# Tuning a minibinder against molybdopterin oxidoreductase

The target is a bacterial molybdopterin oxidoreductase, possibly a single domain.

Target sequence: MSNIEQRTDICLRCPRGCEIHTVLNDKHEILKMEGNNCKLGPEYVKQEIEDPRRILPTSVRVRNGVRPLAPVWTPQAIPKAMLLELAAESRTIELDAPVHVGDIVLSNWKGLGIDLVASGEVASNT

Starting binder: MTFKEIEKIMKKKLADQFDDIELLEIPFEEDGGYSAIFEDKNDIIIAVEFDDDGNILNIFPGPRQ

Co-folded model of the target and the binder:
Amino acid sequence: MSNIEQRTDICLRCPRGCEIHTVLNDKHEILKMEGNNCKLGPEYVKQEIEDPRRILPTSVRVRNGVRPLAPVWTPQAIPKAMLLELAAESRTIELDAPVHVGDIVLSNWKGLGIDLVASGEVASNT
Amino acid sequence: MTFKEIEKIMKKKLADQFDDIELLEIPFEEDGGYSAIFEDKNDIIIAVEFDDDGNILNIFPGPRQ
């Protein structure tokens, strides 16, 4: 038996949201694809196979805020394999209130052009 | 709360908003609460803040790309 991988992806390139079912061999070559309605679907699935990327939402500590945590995110999608490492990095960060949407929390992480940016307001409690 | 307890509670509480979530990371504990990161079946990454009793304080879904 050859190794056959099956995957399902929802194409995010347009509002149609096609559910695409893909069959792959053990070399990650596409053997069969169904559910796509245009060329963007296959291109989307290939990107998800080769280099999946995600926006990371997480939290950082806030000193003297009305809440102890501020929401932060990556403005650009980052490699999925790096999500947990960046989330762990965010646990080492502490901001002083007030925190404003758009504040740069971490810049150019690991020299990779990855930033964490505040996505919510945390007012000072003083 | 343990990893399994947090995942069980949050699957129930978030079932109306997200499809079949999975806990991705050991929850981060800060004074009076937790922050944890989940992924749903639609590949949305979600940060959830909750208290020691499992009450949800904030939900921050990542945008689709």
């Amino acid at each position: 038996m050859s190794n056959i991988e099956q995957r399902t992806d929802i194409c995010l390139r347009c509002p149609r949201g096609c559910e695409i079912h893909t069959v792959l061999n053990d070399k990650h070559e596409i053997l069969k694809m169904e559910g796509n309605n245009c060329k963007l679907g296959p291109e989307y699935v290939k990107q998800e196979i080769e280099d999946p990327r995600r926006i990371l939402p997480t939290s950082v500590r806030v000193r003297n805020g009305v809440r102890p945590l501020a929401p932060v995110w990556t403005p650009q999608a980052i490699p999925k394999a790096m999500l947990l490492e960046l989330a762990a990095e965010s646990r080492t960060i502490e901001l002083d209130a007030p925190v404003h949407v758009g504040d740069i929390v971490l810049s150019n992480w690991k020299g990779l052009g990855i930033d964490l940016v505040a996505s919510g307001e945390v007012a000072s409690n003083t | 709360m343990t990893f399994k307890e947090i995942e069980k509670i949050m699957k129930k509480k978030l079932a109306d908003q997200f499809d079949d979530i999975e806990l991705l990371e050991i929850p981060f504990e800060e004074d009076g609460g937790y922050s944890a990161i989940f992924e749903d079946k639609n590949d949305i990454i979600i940060a959830v803040e909750f208290d020691d009793d499992g009450n949800i304080l904030n939900i921050f879904p990542g945008p689709r790309q």

All structures and binding outcomes here are computed rather than measured, and may be mistaken.

## 1. I45Q and G62V

Problem: How does the binder fare with I45Q in strand 3 and G62V in a loop?

Solution: Predicted affinity is far lower, so the start remains the baseline. Binder I45 lies against target R54, P57 and L83, and G62 grazes that proline. The mutant cannot be placed reliably; glutamine may be too polar here, or valine too bulky.

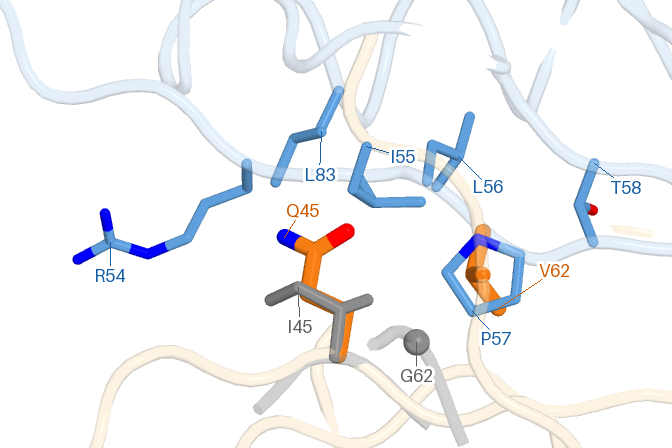
I45Q and G62V overlaid on the baseline pose, with old side chains gray, new ones orange, and target residues including R54, P57 and L83 blue. In every panel, a dashed line is a polar contact in that particular model; a bond that most other predictions lack is treated as absent in the text.

## 2. D43F and E49M

Problem: What follows from swapping two strand 3 acids, D43F and E49M?

Solution: The modelled interface deteriorates, and the baseline stands. Phenylalanine touches target R54 without aspartate's salt bridge, while methionine keeps target L69 but loses the hydrogen bond to target S59. The binder also shifts, suggesting that polar contacts help position it.

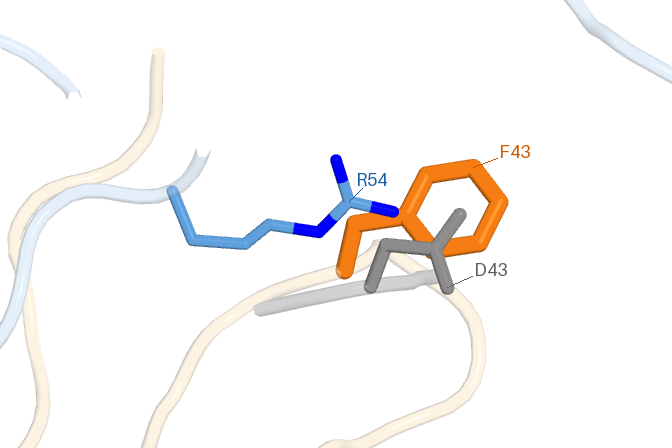
D43F beside target R54.

## 3. P27Y and Q65D

Problem: What do the loop swaps P27Y and Q65D do?

Solution: They are predicted to be severely damaging and are dropped. The original residues only brush target R91 and L12, respectively, and the mutant has no dependable placement. Such light contacts do not explain the loss.

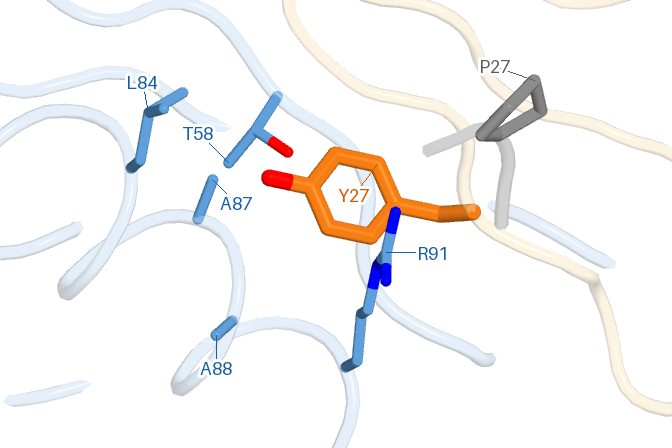
P27Y overlaid on the baseline pose, near target L84 and R91.

## 4. A47L and P63K

Problem: What happens with A47L in strand 3 and P63K in a loop?

Solution: Predicted affinity is higher, and this mutant becomes the baseline. Alanine reaches only target P57, whereas leucine also meets target T58 and P71. Lysine gives up proline's contact with target I55. Fuller nonpolar packing by leucine is a plausible cause, though the swaps are not separated.

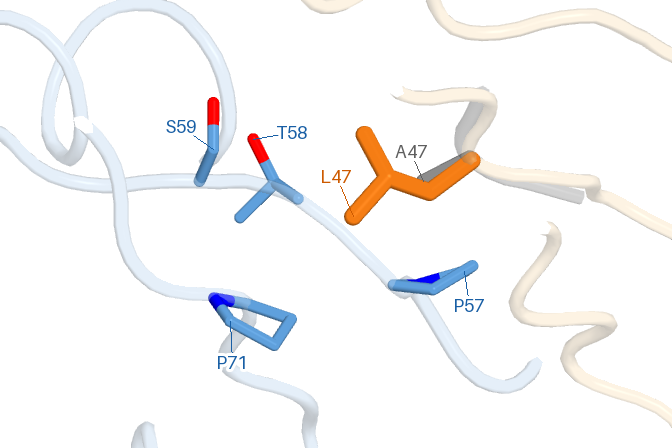
A47L beside target P57, T58 and P71.

## 5. D31K and L47A

Problem: How does the loop swap D31K combine with the reversal L47A?

Solution: The mutant is predicted to bind worse and is set aside. Lysine loses aspartate's contact with target P68, and alanine withdraws from target T58 and P71. Either loss could contribute.

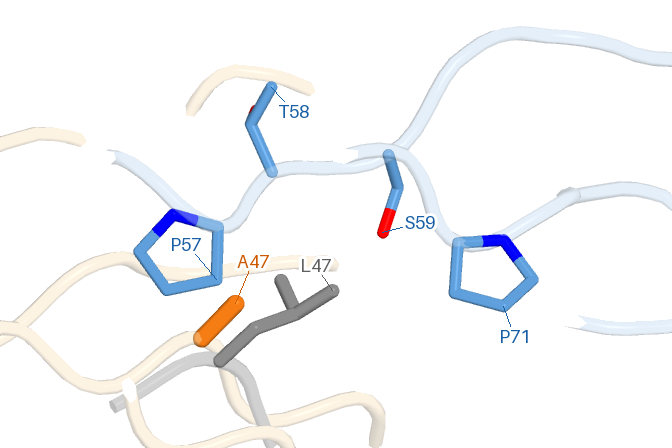
L47A near target P57, T58 and P71.

## 6. L24A and D43W

Problem: What is the effect of L24A in a loop plus D43W?

Solution: The pair is far inferior by the score and is discarded. Binder L24 skims target L84, while binder D43 holds target R54 through a salt bridge and a backbone hydrogen bond. The mutant's position is uncertain, possibly because tryptophan cannot supply that charge pairing.

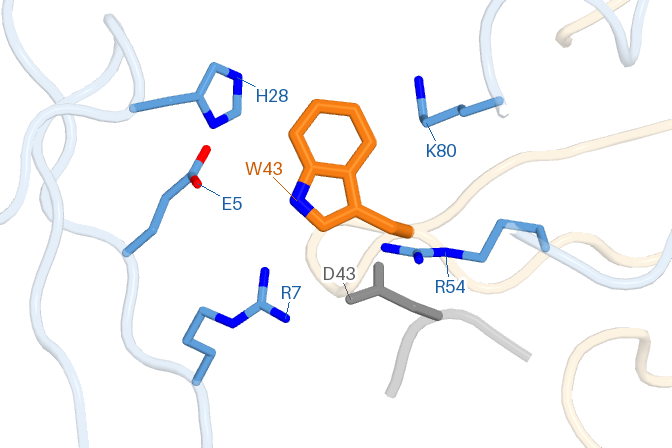
D43W with target R54 and K80.

## 7. S35P and R64L

Problem: Where do S35P in strand 2 and R64L in a loop lead?

Solution: Predicted affinity is lower, so neither stays. Proline touches target S59 and L69 but loses serine's hydrogen bond to the former, and may strain the strand. Leucine removes a positive charge near target R54, yet hardly reaches target I55, where arginine rests.

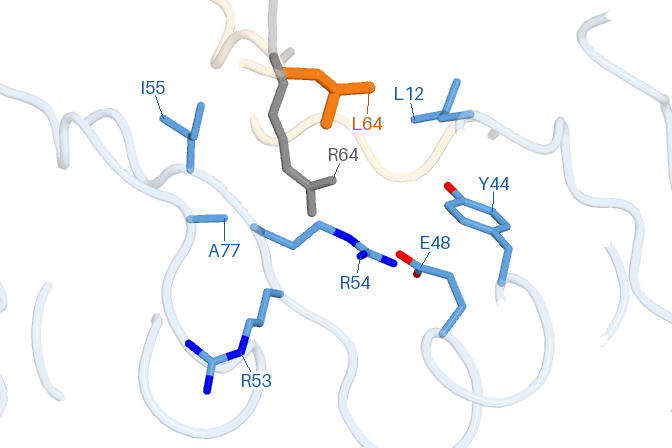
R64L near target R54 and I55.

## 8. I26L and S35E

Problem: How does the loop swap I26L fare alongside S35E?

Solution: The modelled interface deteriorates, leaving the baseline in place. Binder residue 26 loses its backbone hydrogen bond to target R91. Glutamate still bonds to target S59 and adds contact with target L69, but binder I37 and L47 lose some packing. These losses may outweigh the gain.

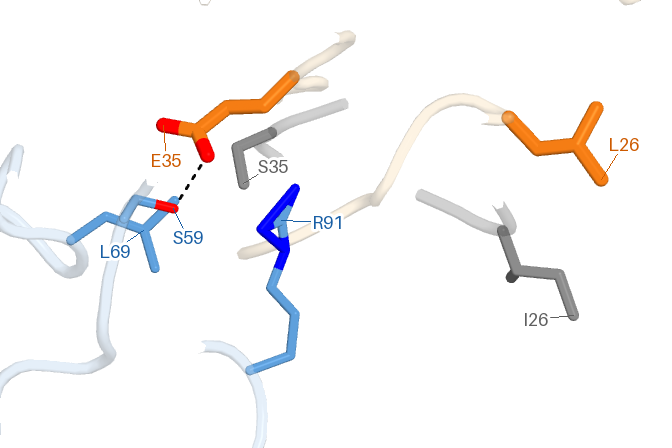
S35E and I26L with target S59, L69 and R91.

## 9. I37W and F60I

Problem: What comes of I37W in strand 2 and F60I in strand 4?

Solution: This mutant is predicted to bind far worse and is dropped. In the baseline, I37 meets target T58 and F60 covers target P71; afterwards, no reliable arrangement emerges. Tryptophan may crowd the interface, or isoleucine may poorly replace an aromatic ring against proline.

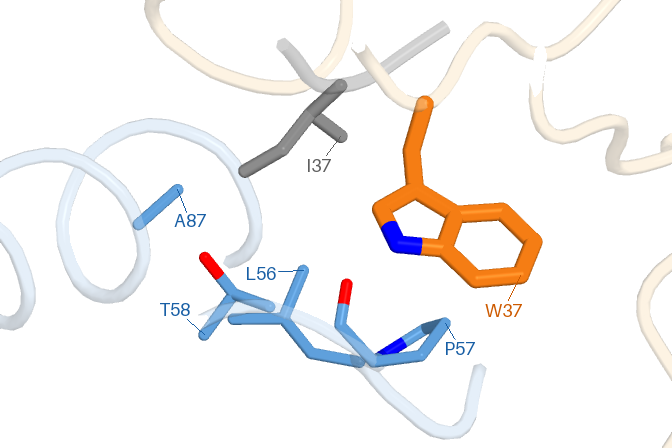
I37W beside target L56, P57 and T58.

## 10. D31Y and G62F

Problem: How do two aromatic loop swaps, D31Y and G62F, perform?

Solution: Predicted affinity is much lower, and the baseline holds. Tyrosine loosens the contact with target P68. Phenylalanine presses against target I55, P57 and W73, where glycine makes little contact. Added contact alone does not explain the result, but binder position 62 may need glycine's small size or flexibility.

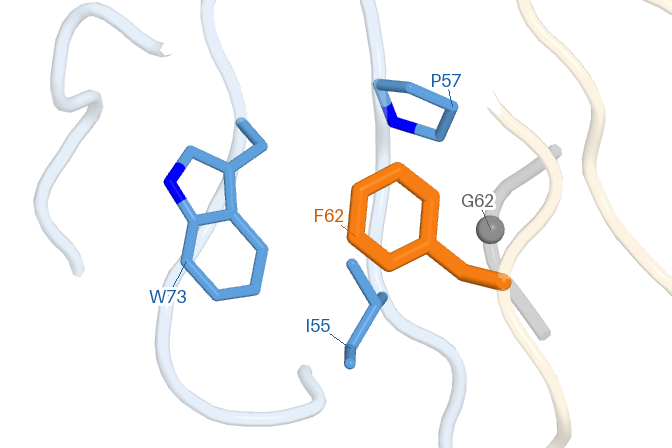
G62F among target I55, P57 and W73.

## 11. D19P and E30W

Problem: What results from D19P in a loop and E30W in strand 1?

Solution: The mutant is superior by the score and becomes the baseline. Binder position 19 has no lasting target contact either way. Glutamate touches target R61, P68 and L69, while tryptophan here keeps only the last. Binder E39 gains a salt bridge to target R54, but other contacts disappear, leaving the cause unclear.

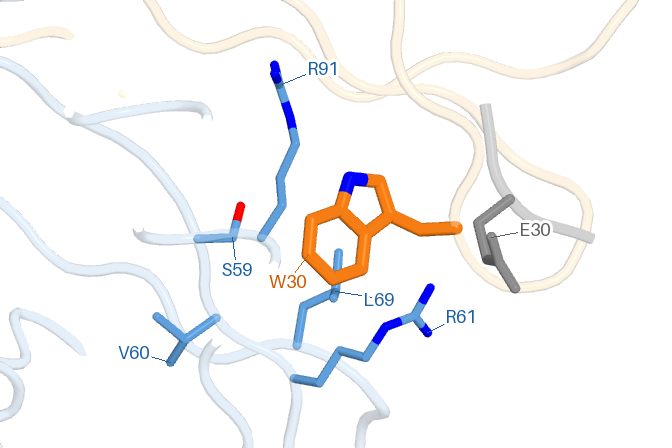
E30W near target R61 and L69, with the old binder overlaid on the new pose.

## 12. G33I and R64H

Problem: What changes with G33I in strand 2 and the loop swap R64H?

Solution: The modelled interface improves, and both swaps carry forward. Isoleucine reaches target P68 and L69, a nonpolar patch that glycine does not engage. Histidine trades arginine's contact with target L12 for target W73 and a hydrogen bond to the backbone of target P75. Either swap could help.

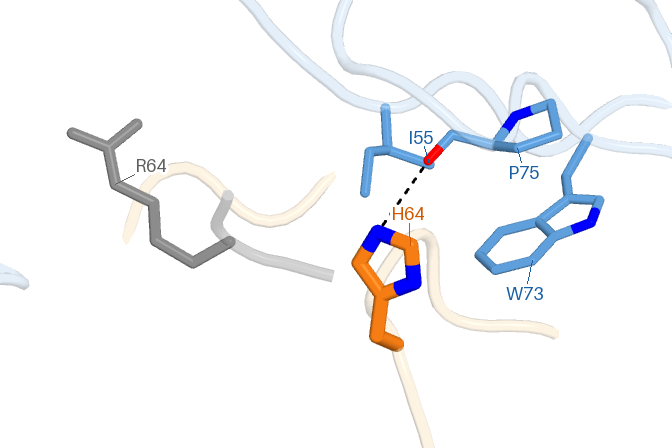
R64H near target W73 and P75, with the old binder overlaid on the new pose.

## 13. S35E and L47A

Problem: How do S35E and L47A behave together on this baseline?

Solution: They are predicted to be tolerated, with no clear gain, and are not kept. Alanine again loses target T58 and P71. Serine's hydrogen bonds to target S59 and R91 give way to glutamate's with target T58 and the S59 backbone, perhaps compensating for the missing leucine.

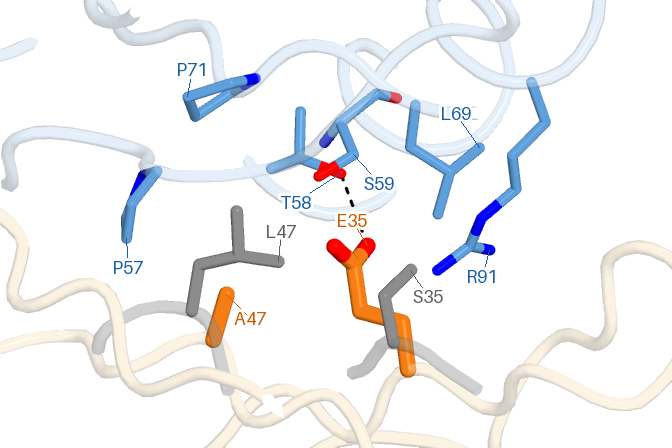
S35E and L47A with target T58, S59 and P71.

## 14. I37L and K41E

Problem: What does I37L do when paired with the loop swap K41E?

Solution: Predicted affinity is about the same, so the baseline remains. Leucine keeps target L56 and adds target P57, although binder S35 loses its hydrogen bonds. Neither residue at binder position 41 steadily touches the target, which may explain why reversing its charge seems harmless.

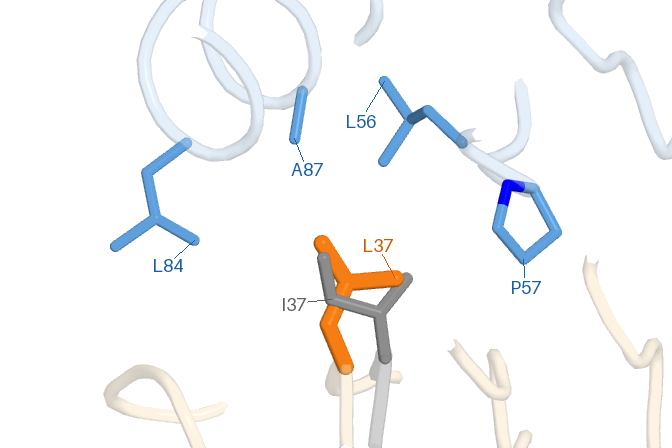
I37L beside target L56 and P57.

## 15. N42Y and I45R

Problem: How does the binder respond to N42Y in a loop and I45R?

Solution: The modelled interface deteriorates sharply, and both are rejected. Tyrosine loses asparagine's faint contacts with target I10 and L12. Arginine keeps isoleucine's neighbours but brings positive charge close to target R54, and the binder moves. Repulsion is a likely contributor.

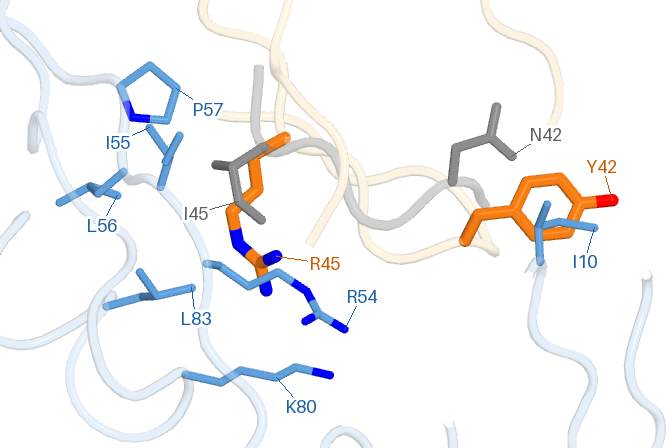
I45R and N42Y with target I10, R54, P57 and L83.

## 16. E25G and I33F

Problem: What happens when the loop swap E25G accompanies I33F?

Solution: The mutant is level by the score and is not adopted. Phenylalanine covers target P68 and L69 as isoleucine does. Glycine forfeits the salt bridge to target R91, possibly offset by a new one between binder D31 and target R61.

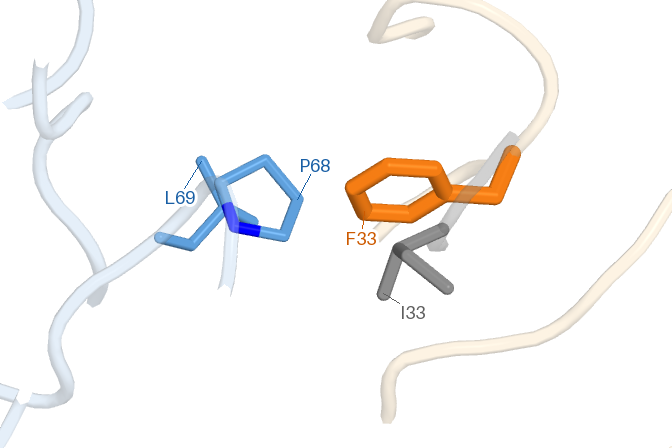
I33F beside target P68 and L69.

## 17. F28A and F60N

Problem: What follows from F28A in strand 1 and F60N in strand 4?

Solution: The pair is predicted to be damaging, so the baseline stays. Alanine retains target R91 but loses target R61, and asparagine only grazes target P57 and P71. The smaller side chains probably cover these surfaces less well than the rings.

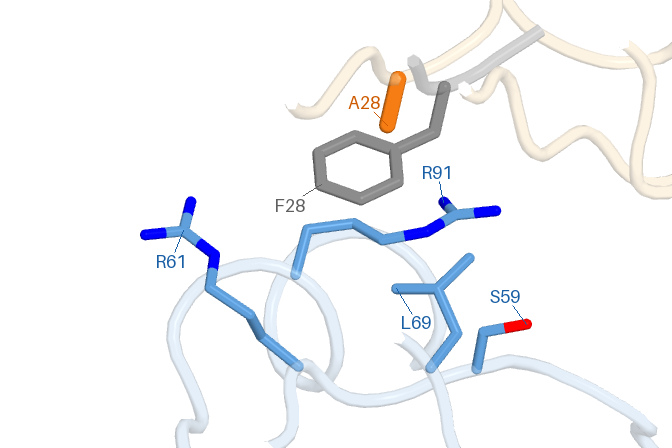
F28A near target R61 and R91.

## The resulting design

The best design is mutant 12, which carries D19P, E30W, G33I, A47L, P63K and R64H. It is predicted to bind far better than the start, with a confidently modelled interface.

Final binder: MTFKEIEKIMKKKLADQFPDIELLEIPFEWDGIYSAIFEDKNDIIILVEFDDDGNILNIFPGKHQ

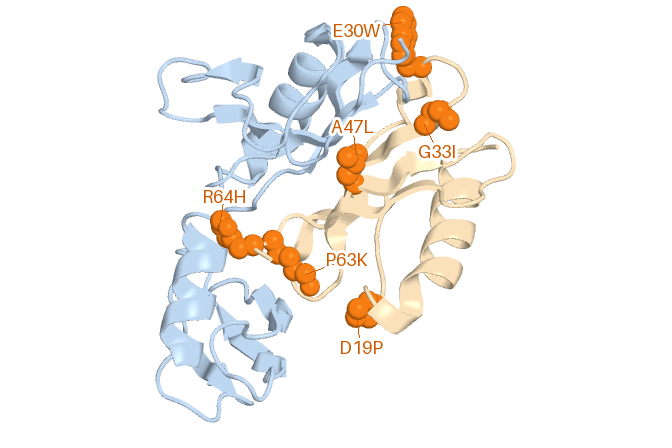
The final complex, with the target pale blue, the binder pale orange, and side chains differing from the start as orange spheres.

## What this target wants

Because swaps come in pairs, individual preferences are inferences. The predictions favor a nonpolar centre, with binder I37, I45, L47 and F60 covering target L56, P57, T58, P71 and L83. Alongside it, they favor bulky hydrophobic residues at binder 28, 30 and 33, against target R61, P68, L69 and R91.

Around this centre, they favor acids at binder 39 and 43, facing target R54 and K80, a hydrogen-bonding side chain at binder 35 near target S59, and histidine at binder 64 beside target W73 and P75.

They disfavor polar or positive residues at binder 45, aromatics at 43, proline at 35, tryptophan at 37, bulk at 62 and loss of the ring at 60.